# Side-chain replacements in a minibinder against TsaE

Target, the bacterial tRNA threonylcarbamoyladenosine biosynthesis protein TsaE: MQKIFTRSIPNQEAMRKLAADLCENFFPKNESFTLFLEGGLGAGKTFLAKEIMRLKGVSEAITSPTYALVNEYNAEHGTIGHWDFYRLEEANDFFARGFQDLANQADSSHLVEWPERLNPEAKACFSGKRFVITIDFGLGVGLRKVKLLRSE

Starting binder, 75 residues: MSKLLKEFKKDYKGKTFTVEYYENIDEEEDSYTVRAYLDGKQVMDDFFVSGKYLKSEERRIKFFFSSFKAYVDAQ

The two are predicted to dock like this:
């Protein structure tokens, strides 16, 4: 994986600006993408995912996919799957549930929380250009340190 | 190891920052580091950016300033 940038995120407004910058520079509107979101509980993964979806034209109420593992939304230029694998018990459950077909759907983009629960074969099913964002806690209260990588 | 390519001033919210733009020499890939200082003290962590994905100096510096402004505004 190739590192694209690092960035200090001091608060929630800075996370909104990060979402806008990601969409402007790396997620063009006519191309599918997958963003794998790595980070601990409360790091800001869900907030960032929701902001990206709103910027991509999702107008419906966005609810947590934690129990359903995936929610699908219509966006301006195709569909976006919002995935949360926190409750995925084994990596092979991805395939046993048939998720590979949804992940590889034409003109679909994906925001994937807890991708650490997936094996490399499952990650490779996700359509479009694939990126990893890592959100770590910084030393200051509320501070996050973010790294974006290009995944193959 | 980094090589300083450019140093310039940035006025923001009544303060003048020194911005240093580096080429990373020890990286196998085309990459850069940006730093900002106020009165000799670094104001945020090093900002790493790839030349493969942000191909112009202008875009890399613009991308840094998005992060820089958000950070300074939060102080």

The binder's fourth strand pairs with the target's N-terminal strand through backbone hydrogen bonds at Ile4 and Thr6. The following binder loop meets target Gln2, Asn25, Phe26 and Arg150, while the binder's helix lies across target Phe5, Arg7, Pro10, Ala14 and Asp21.

All structures and binding changes here are computed predictions, not experimental observations. Each mutant is built from and compared with the reference, the best design so far.

## L54V

Binder Leu54, in the loop, rests against target Asn25 and Phe26. Does valine here favour or disfavour binding?

It is predicted to disfavour binding. Val54 touches only Phe26, and binder Tyr71 loses contact with target Pro10. The shorter side chain probably cannot span the patch leucine covers, and Leu54 stays.

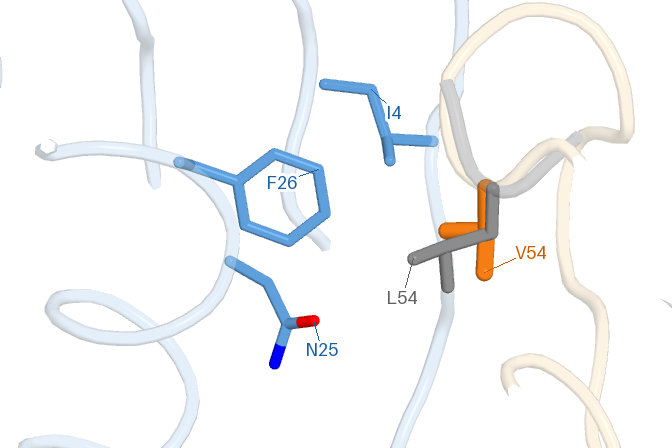
L54V, with the old side chain in gray, the new in orange, and target Ile4, Asn25 and Phe26 in blue. Throughout, dashed lines are the polar contacts of just the one model drawn; some don't hold up in repeat predictions, and the text doesn't count them.

## Y53N

Binder Tyr53, also in the loop, hydrogen-bonds to target Gln2 and lies against Gln2, Ile4 and Arg150. Does asparagine reduce affinity?

Yes, predicted affinity falls sharply, so Tyr53 stays. The mutant cannot be placed reliably on the target, leaving its contacts unknown. A small amide plausibly cannot replace the ring's broad packing surface.

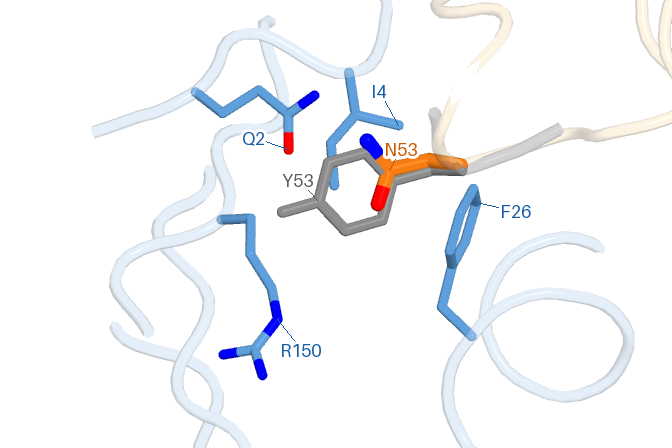
Y53N with target Gln2, Ile4, Phe26 and Arg150.

## Y71W

On the binder's helix, Tyr71 touches target Ser8 and Pro10. What is the expected outcome with tryptophan?

Binding is expected to improve, and this mutant becomes the reference. Trp71 keeps both contacts and reaches target Leu143, while binder Asp45 gains a hydrogen bond to target Ser8. The larger ring probably buries more nonpolar surface.

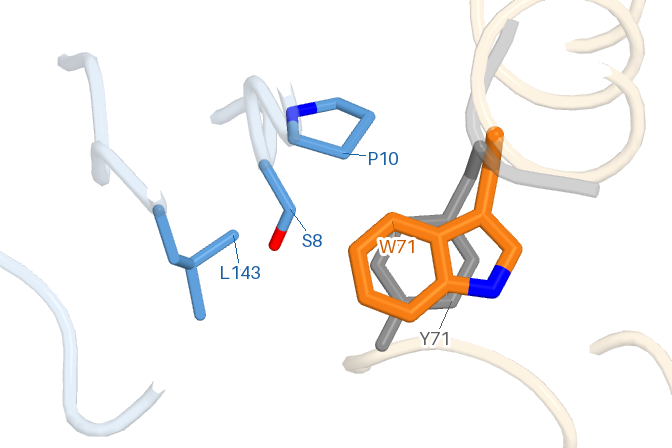
Y71W with target Ser8, Pro10 and Leu143.

## S67A

Binder Ser67, in the helix, sits against target Arg7. Is there any binding penalty from alanine?

None; the prediction is a bonus, and S67A joins Y71W in the reference. Ala67 still meets Arg7, while binder Asp45 loses its bond to target Ser8. The contacts do not explain the gain, but alanine favours helices and may avoid the cost of burying a hydroxyl.

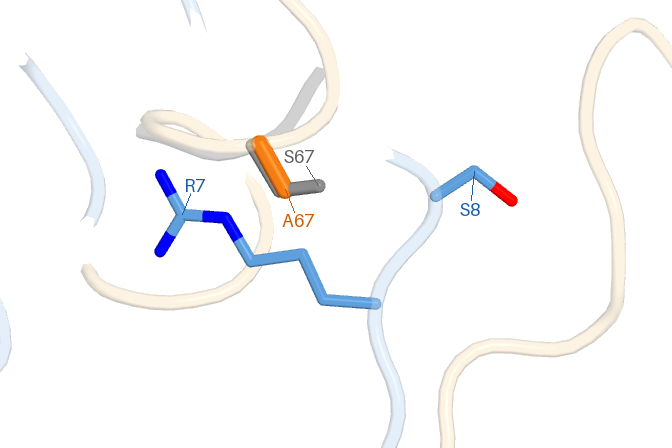
S67A with target Arg7 and Ser8.

## F63L

Binder Phe63 extends from the helix onto target Phe5, Asp21 and Phe26. With leucine, does the binder hold on more or less avidly?

Less avidly, by prediction, so Phe63 stays. Leu63 keeps Phe5 and Asp21 but misses Phe26. Binder Val49 now touches target Phe5 and binder Asp45 regains target Ser8, apparently without making up for a ring that suits this aromatic patch.

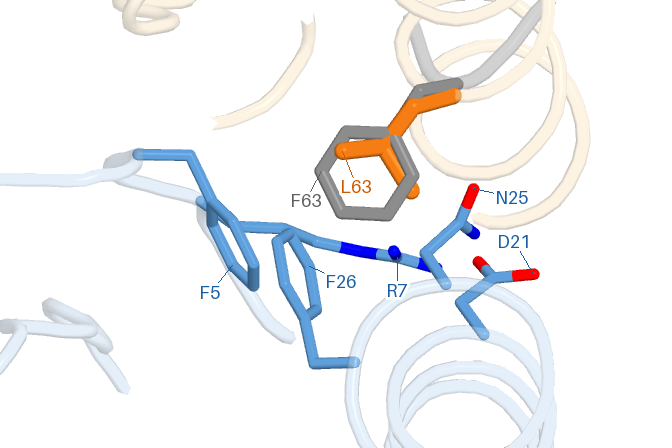
F63L with target Phe5, Arg7, Asp21, Asn25 and Phe26.

## A70W

Ala70, on the binder's helix, touches Ala14 on a target helix. Is tryptophan favourable or unfavourable here?

It strongly disfavours modelled binding and is dropped. Trp70 contacts target Glu13, Ala14 and Lys17; elsewhere, binder Asp45 bonds to target Ser8 and binder Phe63 meets target Arg7. Despite the added contacts, the bulky ring probably crowds the closely spaced helices.

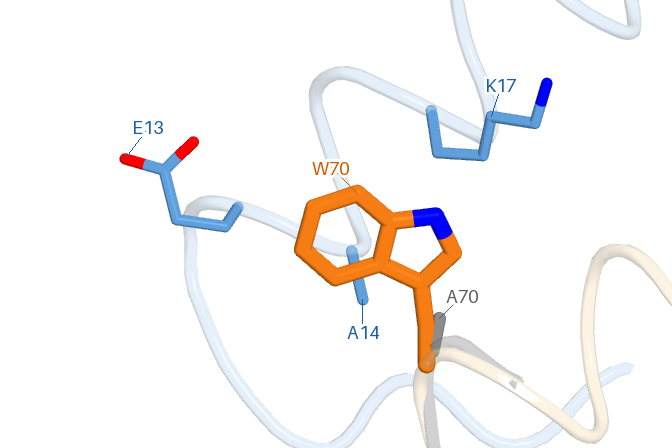
A70W with target Glu13, Ala14 and Lys17.

## Y53F

Binder Tyr53 combines a hydrogen bond to target Gln2 with packing against Gln2, Ile4 and Arg150. Does removing its hydroxyl reduce affinity?

No, computed affinity stays about the same, and the reference is unchanged. Phe53 preserves the packing without the bond, and binder Glu28 now touches target Lys3. This suggests that the ring matters more than the hydroxyl.

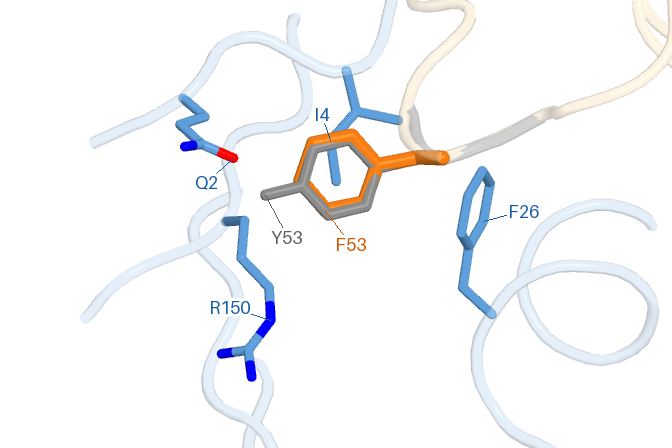
Y53F with target Gln2, Ile4, Phe26 and Arg150.

## A70S

Binder Ala70 lies against target Ala14. How should a serine mutant compare with the reference?

Predicted binding is comparable, and Ala70 stays. Ser70 keeps the same contact, probably being small enough to fit, but its hydroxyl gains no bond to the target.

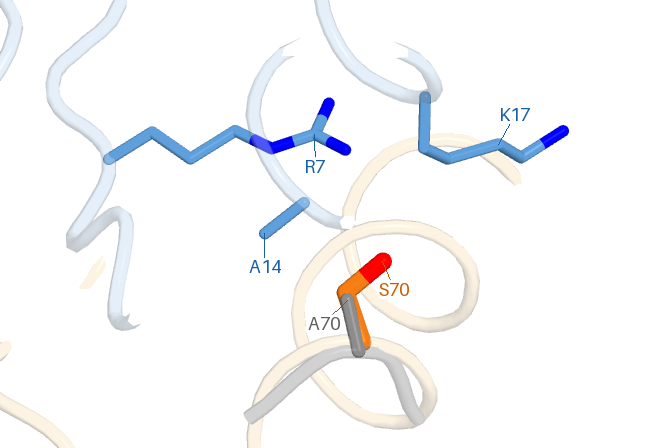
A70S with target Arg7, Ala14 and Lys17.

## Y53L

Binder Tyr53 bonds to target Gln2 and also covers Ile4 and Arg150. Does leucine carry a binding penalty?

Yes, a large predicted penalty, so it is dropped. Leu53 touches target Ile4 and Phe26 but loses Gln2 and Arg150. Hydrophobicity alone seems insufficient without a flat ring's shape and reach.

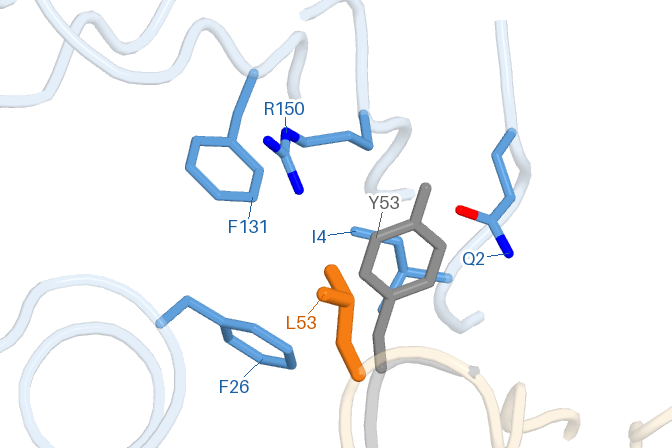
Y53L with target Gln2, Ile4, Phe26, Phe131 and Arg150.

## L54Y

Binder Leu54 contacts target Asn25 and Phe26. After replacement by tyrosine, is binding more or less avid?

Much less avid in the model, so Leu54 stays. Tyr54 retains only Phe26. Binder Glu29 gains a hydrogen bond to target Gln2, and binder Tyr53 reaches target Phe26. However, binder Phe63 loses Phe26, and the salt bridge from binder Lys62 to target Glu24 breaks. The larger residue may push the surrounding interface out of position.

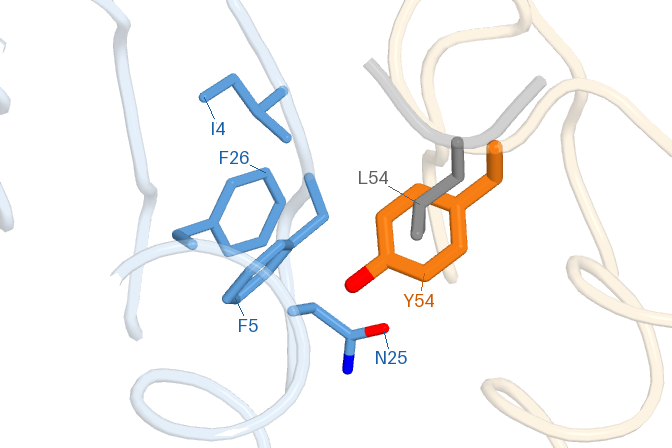
L54Y with target Ile4, Phe5, Asn25 and Phe26.

## Y53W

The ring of binder Tyr53 spans target Gln2, Ile4 and Arg150. Does tryptophan favour or disfavour binding?

It disfavours predicted binding and is not kept. Trp53 still hydrogen-bonds to Gln2 but no longer packs against it, and touches target Ile4, Phe26, Phe131 and Arg150. The loss is milder than with leucine or asparagine, suggesting that an aromatic ring helps and a single ring fits better.

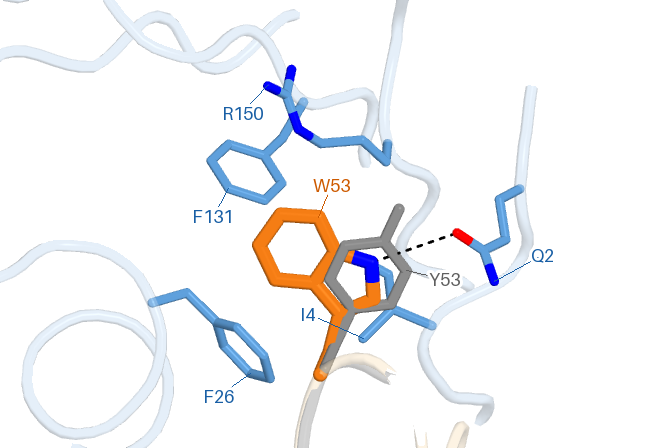
Y53W with target Gln2, Ile4, Phe26, Phe131 and Arg150.

## F47V

Binder Phe47, on the pairing strand, leans on target Arg7 in the current reference. What outcome is expected from valine?

Improved binding is expected, and F47V enters the reference. Val47 only grazes target Thr6. Binder Asp45 regains its bond to target Ser8, and binder Phe63 trades target Phe26 for Arg7. The benefit may be indirect: valine suits strands, and its smaller size could let neighbours settle around Arg7.

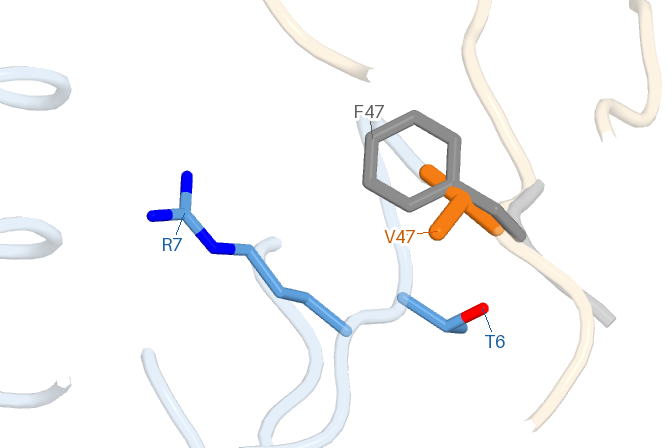
F47V with target Thr6 and Arg7.

## Y53L

With Val47 in place, binder Tyr53 still engages target Gln2, Ile4 and Arg150. Does leucine reduce affinity in this background?

Yes, predicted affinity drops steeply, and Tyr53 stays. Leu53 again touches only target Ile4 and Phe26, so the preference for a ring appears to survive the strand replacement.

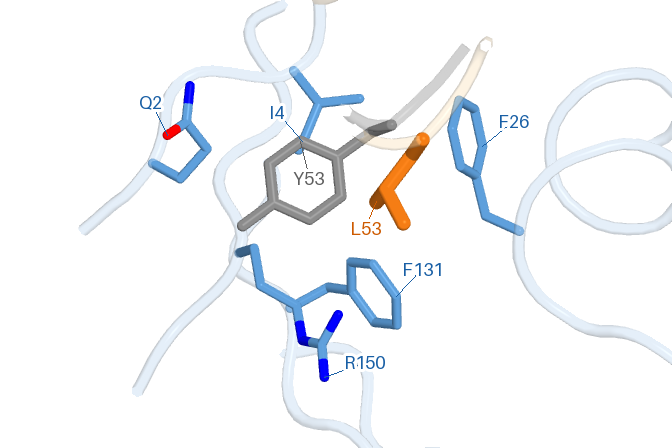
Y53L with target Gln2, Ile4, Phe26, Phe131 and Arg150.

## F48Y

Binder Phe48 lies along the target strand from Lys3 to Thr6, its backbone hydrogen-bonded to Thr6. Any binding penalty from tyrosine?

None is predicted, and no bonus either, so Phe48 stays. Tyr48 keeps these contacts, and binder Glu29 gains a hydrogen bond to target Gln2. The shared ring and backbone probably do the work.

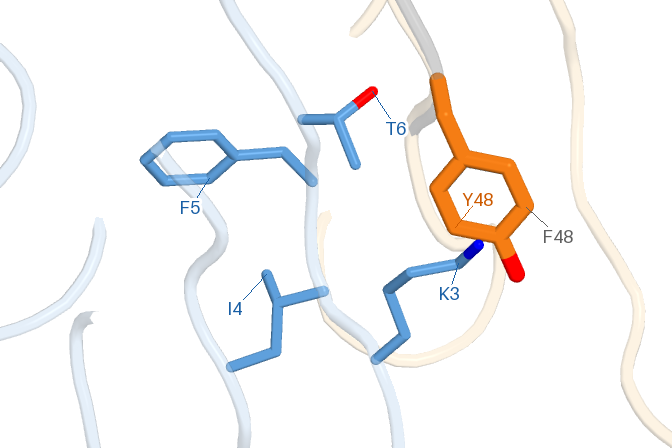
F48Y with target Lys3, Ile4, Phe5 and Thr6.

## A67D

Binder Ala67 rests against target Arg7. With aspartate there, does the binder bind more or less avidly?

Far less avidly, according to the prediction, so Ala67 stays. No dependable bound structure emerges to explain this. Although aspartate can pair with arginine, it is a poor helix former and may bury a charge where there is little room.

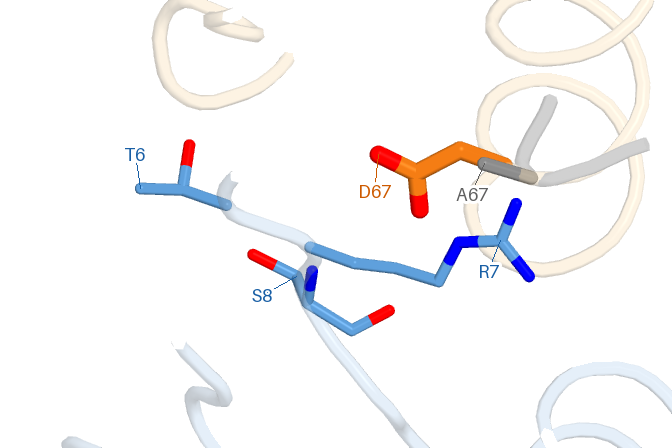
A67D with target Thr6, Arg7 and Ser8.

## A70S

Binder Ala70 still touches target Ala14 in the reference carrying F47V. Does serine favour or disfavour binding here?

It is predicted to do neither, and Ala70 stays. Ser70 again keeps the contact, consistent with size mattering more than polarity at this position.

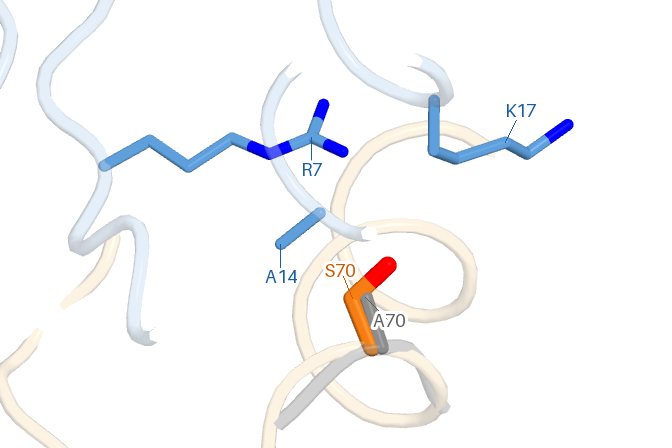
A70S with target Arg7, Ala14 and Lys17.

## F47V+S67A+Y71W

The best design overall carries these three replacements: MSKLLKEFKKDYKGKTFTVEYYENIDEEEDSYTVRAYLDGKQVMDDVFVSGKYLKSEERRIKFFFSAFKAWVDAQ

It is predicted to bind far better than the starting binder, and its interface is modelled with confidence.

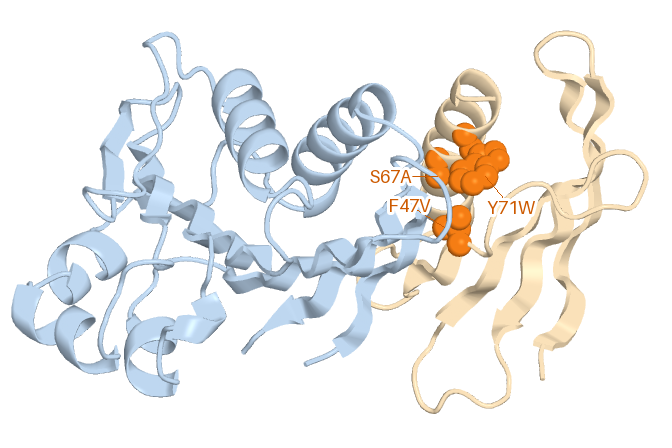
The final complex, with the target in pale blue, the binder in pale orange and the F47V+S67A+Y71W side chains as orange spheres.

## What TsaE wants from a binder

The predictions favour a strand pairing in which binder Phe48 and Ser50 bond to the backbone of target Thr6 and Ile4, flanked by a salt bridge from binder Asp45 to target Lys145. Binder position 48 accepts phenylalanine or tyrosine, and 47 does better with valine than phenylalanine.

In the binder's loop, they favour tyrosine or phenylalanine at 53, against target Gln2, Ile4 and Arg150, and leucine at 54, against target Asn25 and Phe26. Along the binder's helix, they favour phenylalanine at 63 beside target Phe5, alanine at 67 against target Arg7, alanine or serine at 70 opposite target Ala14, and tryptophan at 71 reaching target Leu143.

The binder replacements to avoid, by these predictions, are asparagine, leucine or tryptophan at 53, valine or tyrosine at 54, leucine at 63, aspartate at 67 and tryptophan at 70. Added bulk appears to help only where the target has room for it.